Student: The target is an anti-sigma factor antagonist from Streptomycetaceae, with this sequence: MDRQTADSTNRGRLQVTARTEGRSEVVTAAGELDHHTADLLRVPLDEALEQGRSRLVIDCSRLEFCDSTGLNVLLGARLKADAAGGGVHLAGMLPVVARVFEITGADAVFTVHESLEEALAD

The starting design is a minibinder of 94 residues: SSEEEEAEKFISDILDLIDYFYNSAMKFVGTGESEYELEMILDQAKDTRGQAEKILGKYSEELNERAKEAIEKLDELIKKAEERIEEVRRKKKQ

Co-folded model of the target and the binder:
């Protein structure tokens, strides 16, 4: 069974990259975050936390869709990061995703920045 | 033990987030006009109810009672969201 084929299908709808920037772990999510792609984001966030990187900055500037499953990944990461003494910062949310956060009240439980530069300067 | 206290704290934080969601969503459902956004709230409420169900009977009596209360609130939210969606659909036909 070709494991790479299943991963390629999920990666085609969401691309996730991660890098260390100072004391922050920057995770970029581009595309659609939903029940098909959620693990592509959840795994790197969990790995960063396991490595002791508890200040997570998620670059949402190319995140075009987020459903309830995607929101739960972000909420779970926030809880884990808080428990580790850090936190989750969201940067550059597009209006369609920001609206999901607004109607669910999630915008009140994250530190939200207009840009990645602001999140990293904080 | 410290590990049990950490697990109970984590579960308590989940329940706190459910309360945040419930309060915000109930306000939105009362005035929402977008069928799409109302259906998003309904889907989230059902997922969140499932999360609360997984807490039942697994932790302290206090957390168990909080999970039961959360489920009751989410059932109320689900009912009101469904009623609001129907109301919006009915107005659209008129």

Where do the two meet?

Tutor: Two binder helices lie against a mostly helical face of the target. From the first, F10, L17, Y20, F21 and F28 cover a largely nonpolar stretch formed by target L79, V109, T104 and I103, while S24 hydrogen bonds to the target backbone. From the second, E37 forms a salt bridge with target R99, M40 rests on target D67 and V100, and I41 meets target I103 and T104. Binder Q44 and D47 hydrogen bond to target N72 and S68, respectively.

Every structure and outcome here reflects a computed view of the interface, not a laboratory measurement. Each mutant is compared with the parent, meaning the best design so far.

Student: What does A to L at position 25, in the first helix, do?

Tutor: Predicted affinity is far lower. A25 only grazes target I103, and with leucine the binder has no reliable placement. The likely reading is that the helix lies too close to the target here to admit a larger side chain.

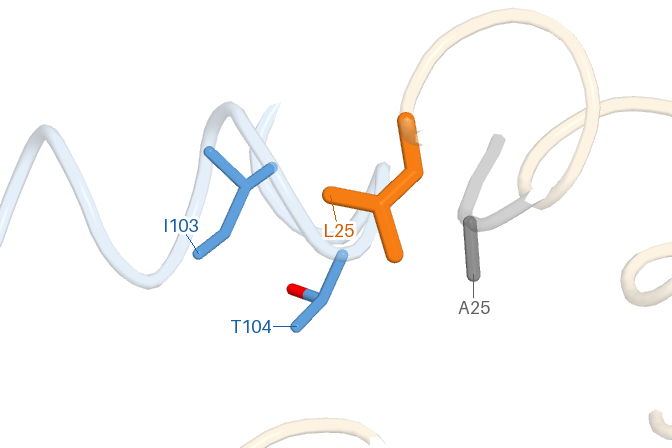
A to L at position 25 is laid onto the parent's pose, with the old side chain gray, the new one orange, and target I103 and T104 blue. Here and below, any dashes link polar atoms that lie close in one sampled model; some don't hold up in repeat predictions, and the text doesn't count them.

Student: And F to E at position 28, further along that helix?

Tutor: The modelled interaction gets much weaker. F28 lies against target I103, whereas the mutant finds no convincing pose. Glutamate probably removes a hydrophobic cover and puts a charge where it is costly to bury.

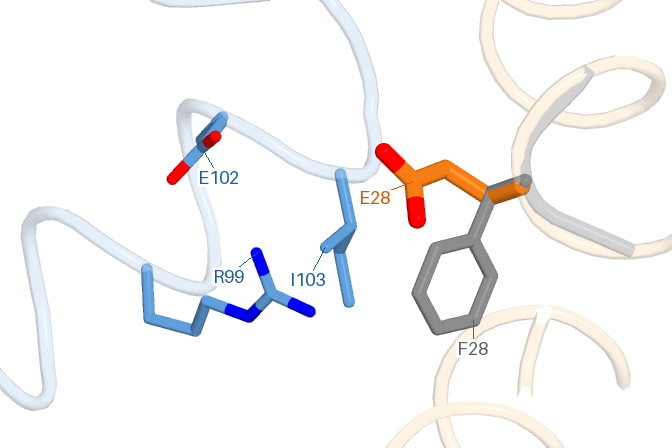
F to E at position 28 is overlaid on the parent's pose beside target R99, E102 and I103.

Student: How about Q to Y at position 51, in the second helix?

Tutor: That mutant is far inferior by the score. Q51 just brushes target N72, and the tyrosine version cannot be placed with confidence. A rigid ring may crowd this edge, though so light a contact explains little.

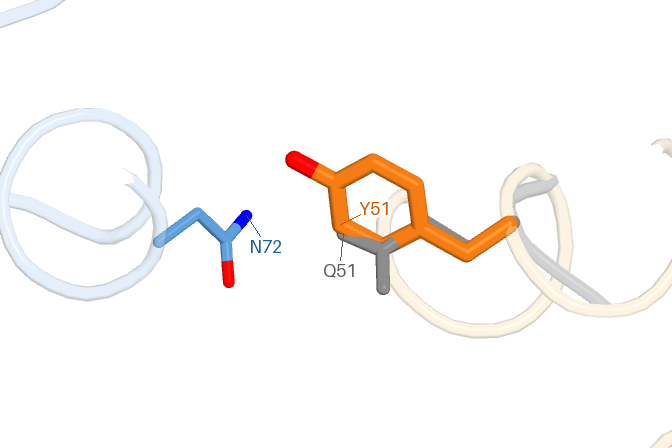
Q to Y at position 51 appears on the parent's pose near target N72.

Student: Suppose L to F at position 17 comes with Y to Q at position 20.

Tutor: Predicted affinity is about the same, so the parent stays. In the first helix, F17 keeps leucine's contact with target V109 and trades target L79 for L75. Q20 gives up tyrosine's packing against V109 and only skims target T104, G105 and A108. Both substitutions may be tolerated, or their effects may cancel.

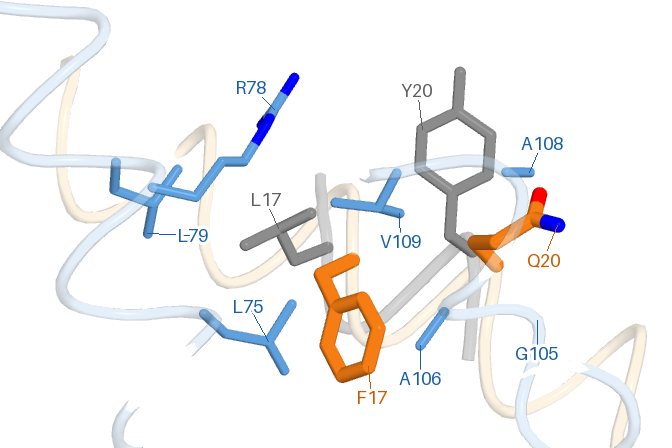
L to F at position 17 and Y to Q at position 20 are shown with target residues including L75, L79, G105 and V109.

Student: What about D to L at position 13, also in the first helix?

Tutor: The modelled interaction gets weaker. D13 hardly reaches target L79, and with leucine the pose becomes uncertain. Pairing two leucines sounds attractive, and the contacts do not explain the loss.

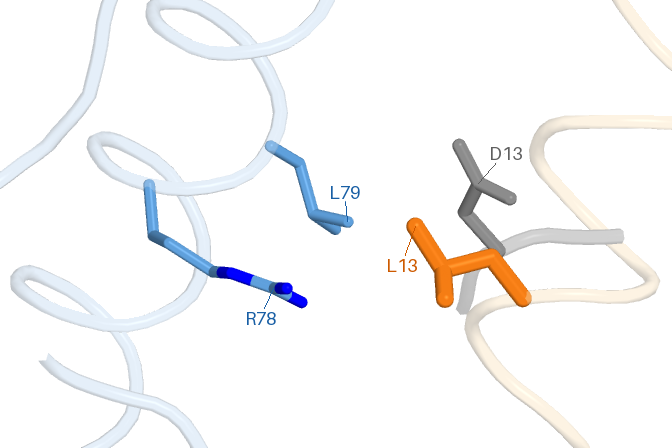
D to L at position 13 is shown beside target R78 and L79.

Student: And a turn earlier, F to I at position 10?

Tutor: It is inferior by the score. F10 rests on target L79, while the mutant has no dependable pose. Isoleucine is hydrophobic too, so the ring's reach or breadth may be what counts.

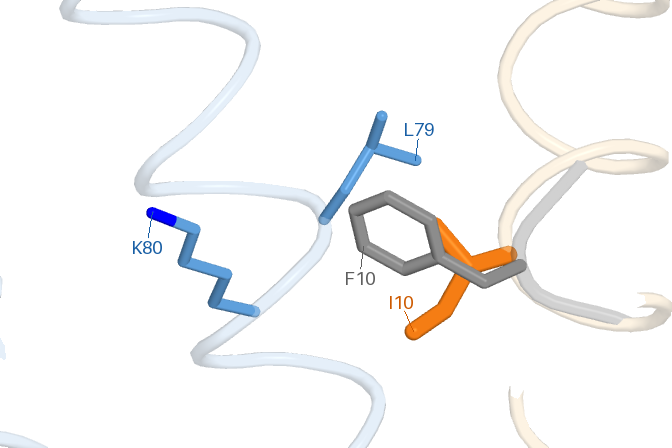
F to I at position 10 is laid onto the parent's pose near target L79 and K80.

Student: What happens with D to F at position 47, in the second helix?

Tutor: Predicted affinity is far higher, and this mutant becomes the parent. Aspartate's hydrogen bond to target S68 gives way to a ring lying against target N72. Elsewhere, binder Y36 gains a hydrogen bond to the backbone of target C66 and M40 reaches target L71, although Q44 loses its packing against S68. A broad, uncharged side chain probably suits this spot better than a carboxylate that must shed water.

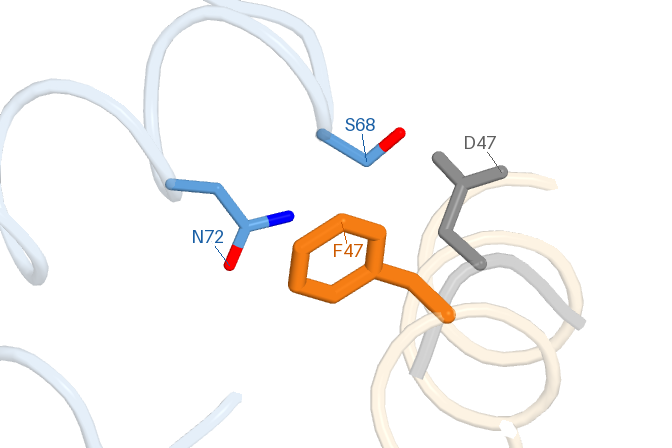
D to F at position 47 is shown with target S68 and N72.

Student: On that parent, what does D to N at position 13 do?

Tutor: The modelled interaction is essentially unchanged, and the substitution is not kept. Either residue makes only glancing contact with target L79, though the mutant loses the bond from binder Y36 to target C66. The charge at position 13 seems to matter little.

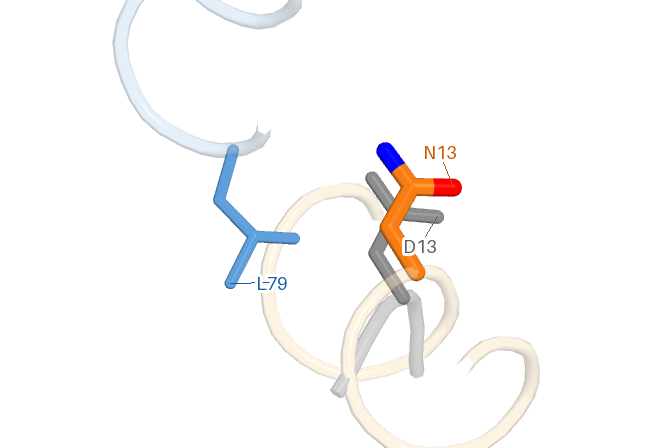
D to N at position 13 appears next to target L79.

Student: How does F to I at position 28 fare?

Tutor: By the score it is far inferior. In this parent F28 spans target E102 and I103, and isoleucine leaves the binder without a trustworthy pose. Since glutamate also loses heavily, the position seems to need the ring's shape as well as its nonpolar character.

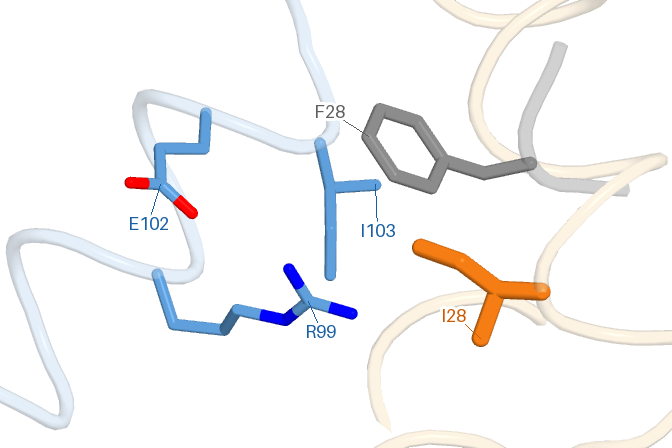
F to I at position 28 is shown with target R99, E102 and I103.

Student: And Q to F at position 44, in the second helix?

Tutor: Predicted affinity is much lower. Q44 both leans on target L71 and hydrogen bonds to target N72, and no clear pose emerges for the mutant. Phenylalanine cannot make that bond and may also be too bulky.

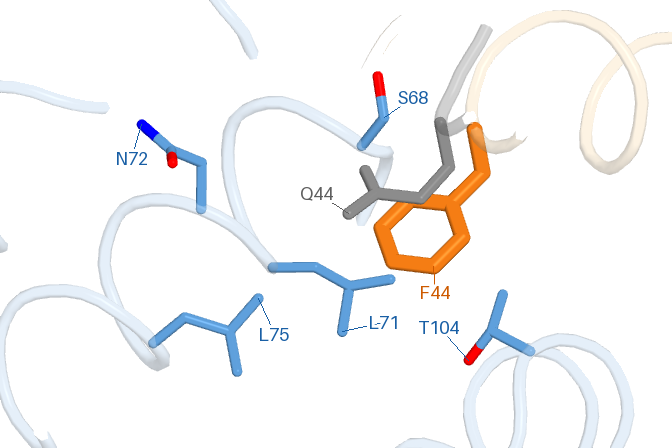
Q to F at position 44 is shown among target S68, L71, N72, L75 and T104.

Student: What about M to N at position 40, one turn back?

Tutor: The modelled interaction gets far weaker. M40 nestles among target D67, S68, L71 and V100, but with asparagine the placement is unreliable. A short, polar side chain presumably leaves this partly hydrophobic pocket underfilled.

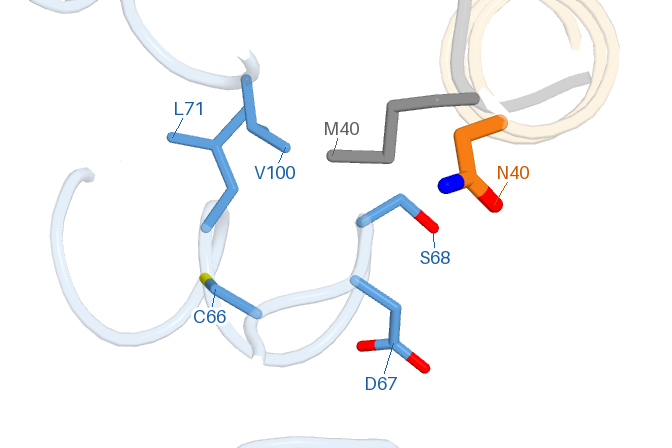
M to N at position 40 is overlaid on the parent's pose with target C66, D67, S68, L71 and V100.

Student: What comes of G to L at position 32, in the loop between those helices?

Tutor: This mutant is far superior by the score and takes over as the parent. Glycine has no steady contact, while leucine lightly touches target R99 and I103. Binder I41, meanwhile, loses its contact with I103. Leucine may extend the nonpolar cover or restrain the loop, but such small contact changes do not fully explain the gain.

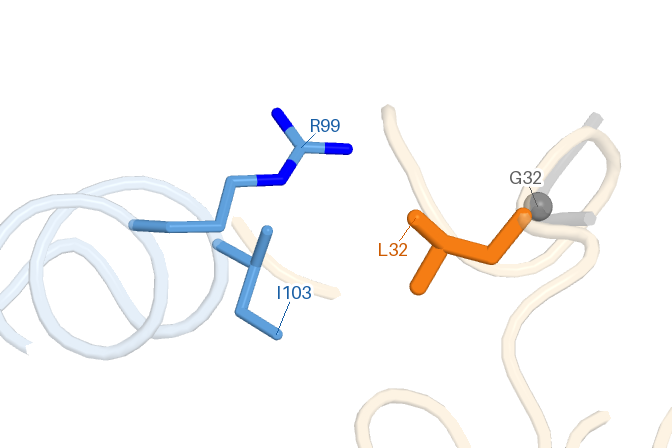
G to L at position 32 appears beside target R99 and I103.

Student: Suppose L to F at position 17 is paired with M to H at position 40.

Tutor: Predicted affinity is far lower. F17 again exchanges target L79 for L75. H40 keeps target D67 and V100 but loses methionine's contacts with S68, L71 and T104. Binder Q44 also leaves L71, while D13 and I41 pick up target L79 and I103, respectively. The more polar histidine is the likelier cause, since F17 appears in an earlier neutral pair, but neither substitution is isolated.

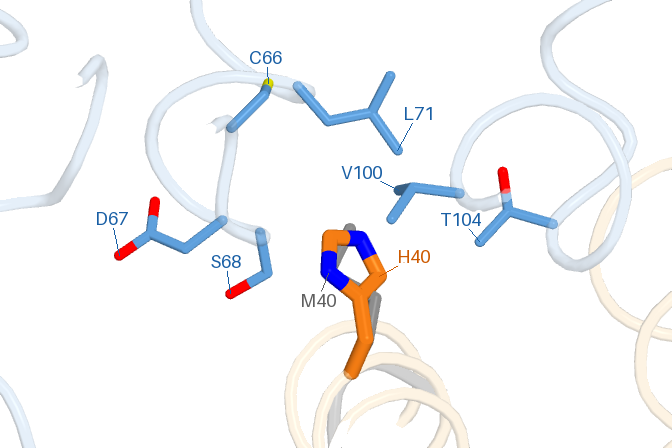
M to H at position 40 is shown with target C66, D67, S68, L71, V100 and T104.

Student: And A to I at position 25?

Tutor: A much weaker modelled interaction results. Alanine's faint contact with target I103 is replaced by an unresolved pose, as with leucine. Two larger hydrophobic residues behaving alike support the idea of a tight space.

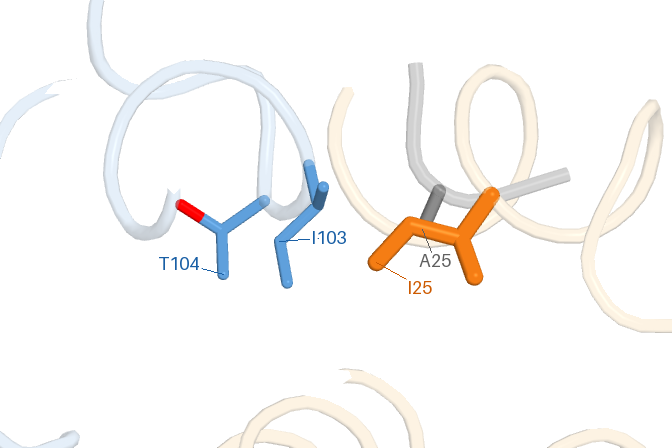
A to I at position 25 appears near target I103 and T104.

Student: What about L to W at position 32 together with M to L at position 40?

Tutor: The pair is far inferior by the score. The parent has L32 skimming target R99 and I103 and M40 seated in its pocket, while the mutant cannot be positioned reliably. Tryptophan might crowd the loop, or branched leucine might fit the pocket poorly, and the two effects cannot be separated.

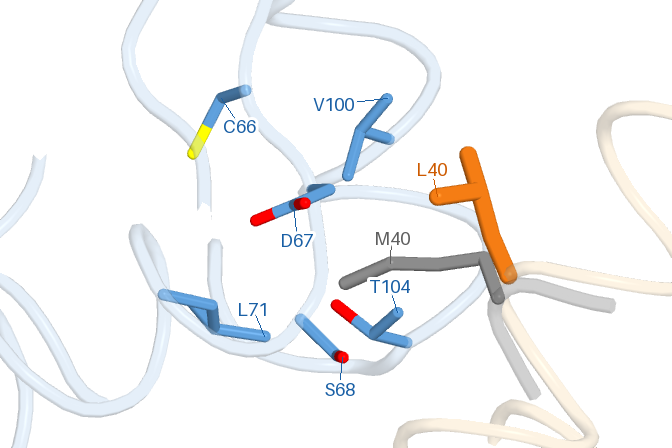
M to L at position 40 is shown amid target C66, D67, S68, L71, V100 and T104.

Student: How does F to Y at position 47 compare?

Tutor: Predicted affinity holds about level, so F47 stays. Both rings lie against target N72, which suggests that the ring provides the useful surface and the hydroxyl adds little.

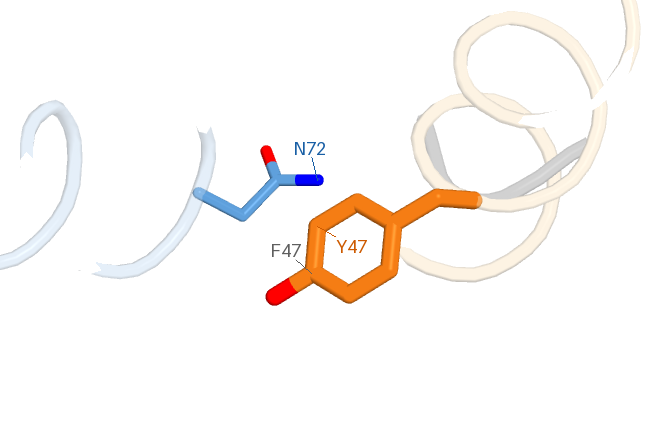
F to Y at position 47 is shown beside target N72.

Student: And S to N at position 24 with M to N at position 40?

Tutor: The modelled interaction becomes much weaker. In the parent's first helix, S24 hydrogen bonds to the backbone of target E102, I103 and G105, and M40 fills its pocket from the second. The mutant has no credible pose. Asparagine at position 40 is very damaging alone on an earlier parent, so this says little about position 24.

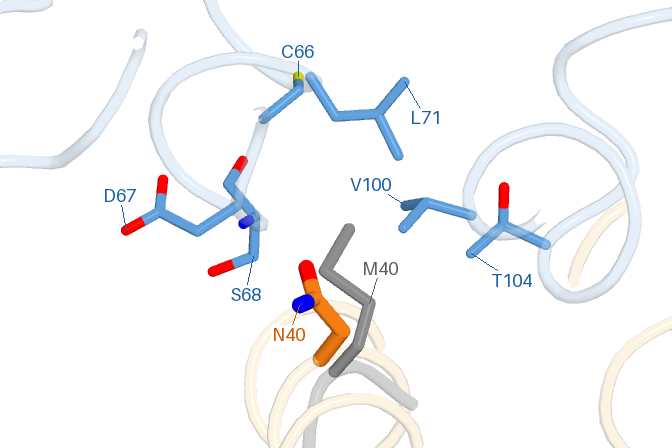
M to N at position 40 appears with target C66, D67, S68, L71, V100 and T104.

Student: What about Y to I at position 20 with M to F at position 40?

Tutor: Predicted affinity is higher, and both substitutions pass into the new parent. I20 keeps the contact with target V109 and adds G105. F40 meets the same target residues as methionine: D67, S68, L71, V100 and T104. Binder S24 now presses against T104, A25 makes a backbone-to-backbone hydrogen bond with target I103, and I41 regains I103, while E37 loses its packing against target R99. The nonpolar ring may fill the pocket more completely, but the credit belongs to the pair.

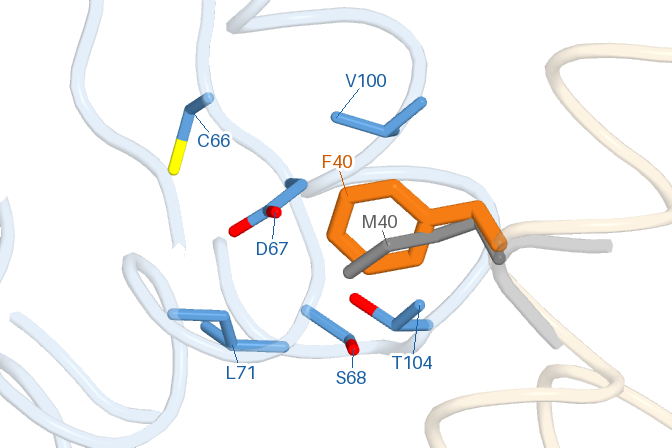
M to F at position 40 is shown among target C66, D67, S68, L71, V100 and T104.

Student: And I to R at position 20?

Tutor: The two are about equal by the score, so I20 remains. Isoleucine sits against target G105 and V109, whereas arginine only brushes T104 and V109. This position appears tolerant, perhaps because a long side chain can turn its charge toward water.

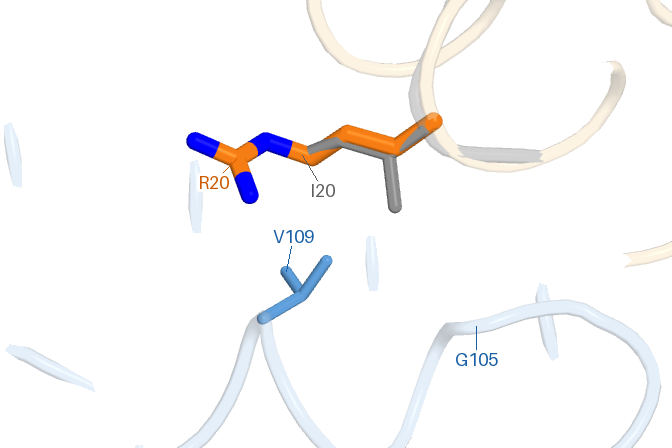
I to R at position 20 appears near target G105 and V109.

Student: Which design comes out best overall?

Tutor: The current parent, which carries Y to I at position 20, G to L at position 32, M to F at position 40 and D to F at position 47. Its predicted affinity is far higher than the starting design's, and its interface is modelled with confidence.

Its sequence is: SSEEEEAEKFISDILDLIDIFYNSAMKFVGTLESEYELEFILDQAKFTRGQAEKILGKYSEELNERAKEAIEKLDELIKKAEERIEEVRRKKKQ

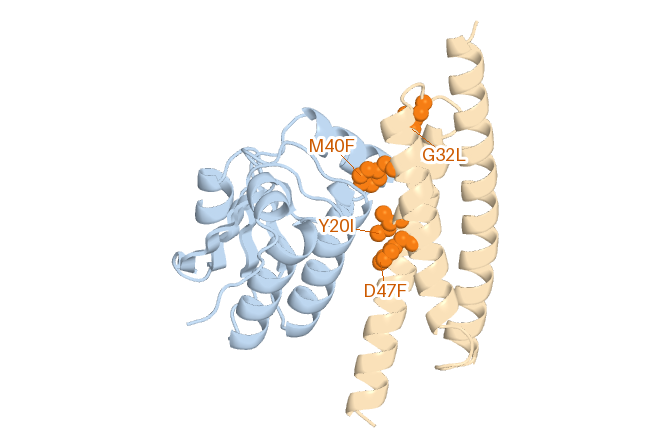
The whole final complex is shown with the target pale blue, the binder pale orange, and the side chains that differ from the start as orange spheres.

Student: So what does this target want from a binder?

Tutor: The predictions favor broad nonpolar contact around a few polar anchors. On the binder, that means phenylalanine at position 28 over target E102 and I103, phenylalanine at position 10 against target L79, either phenylalanine or tyrosine at position 47 against target N72, and leucine at loop position 32 beside I103. Position 40 suits methionine or, alongside I20, phenylalanine in the pocket by target L71 and V100.

The best model also keeps binder Q44 bonded to N72, S24 and Y36 bonded to the target backbone, and E37 paired with target R99, though of these only Q44 is changed on its own. Position 20 allows variety.

The predictions disfavor bulk at position 25, phenylalanine at 44, tyrosine at 51, leucine at 13, a short polar residue at 40, and loss of the rings at 10 and 28. Added hydrophobic surface appears to help only where there is room for its shape.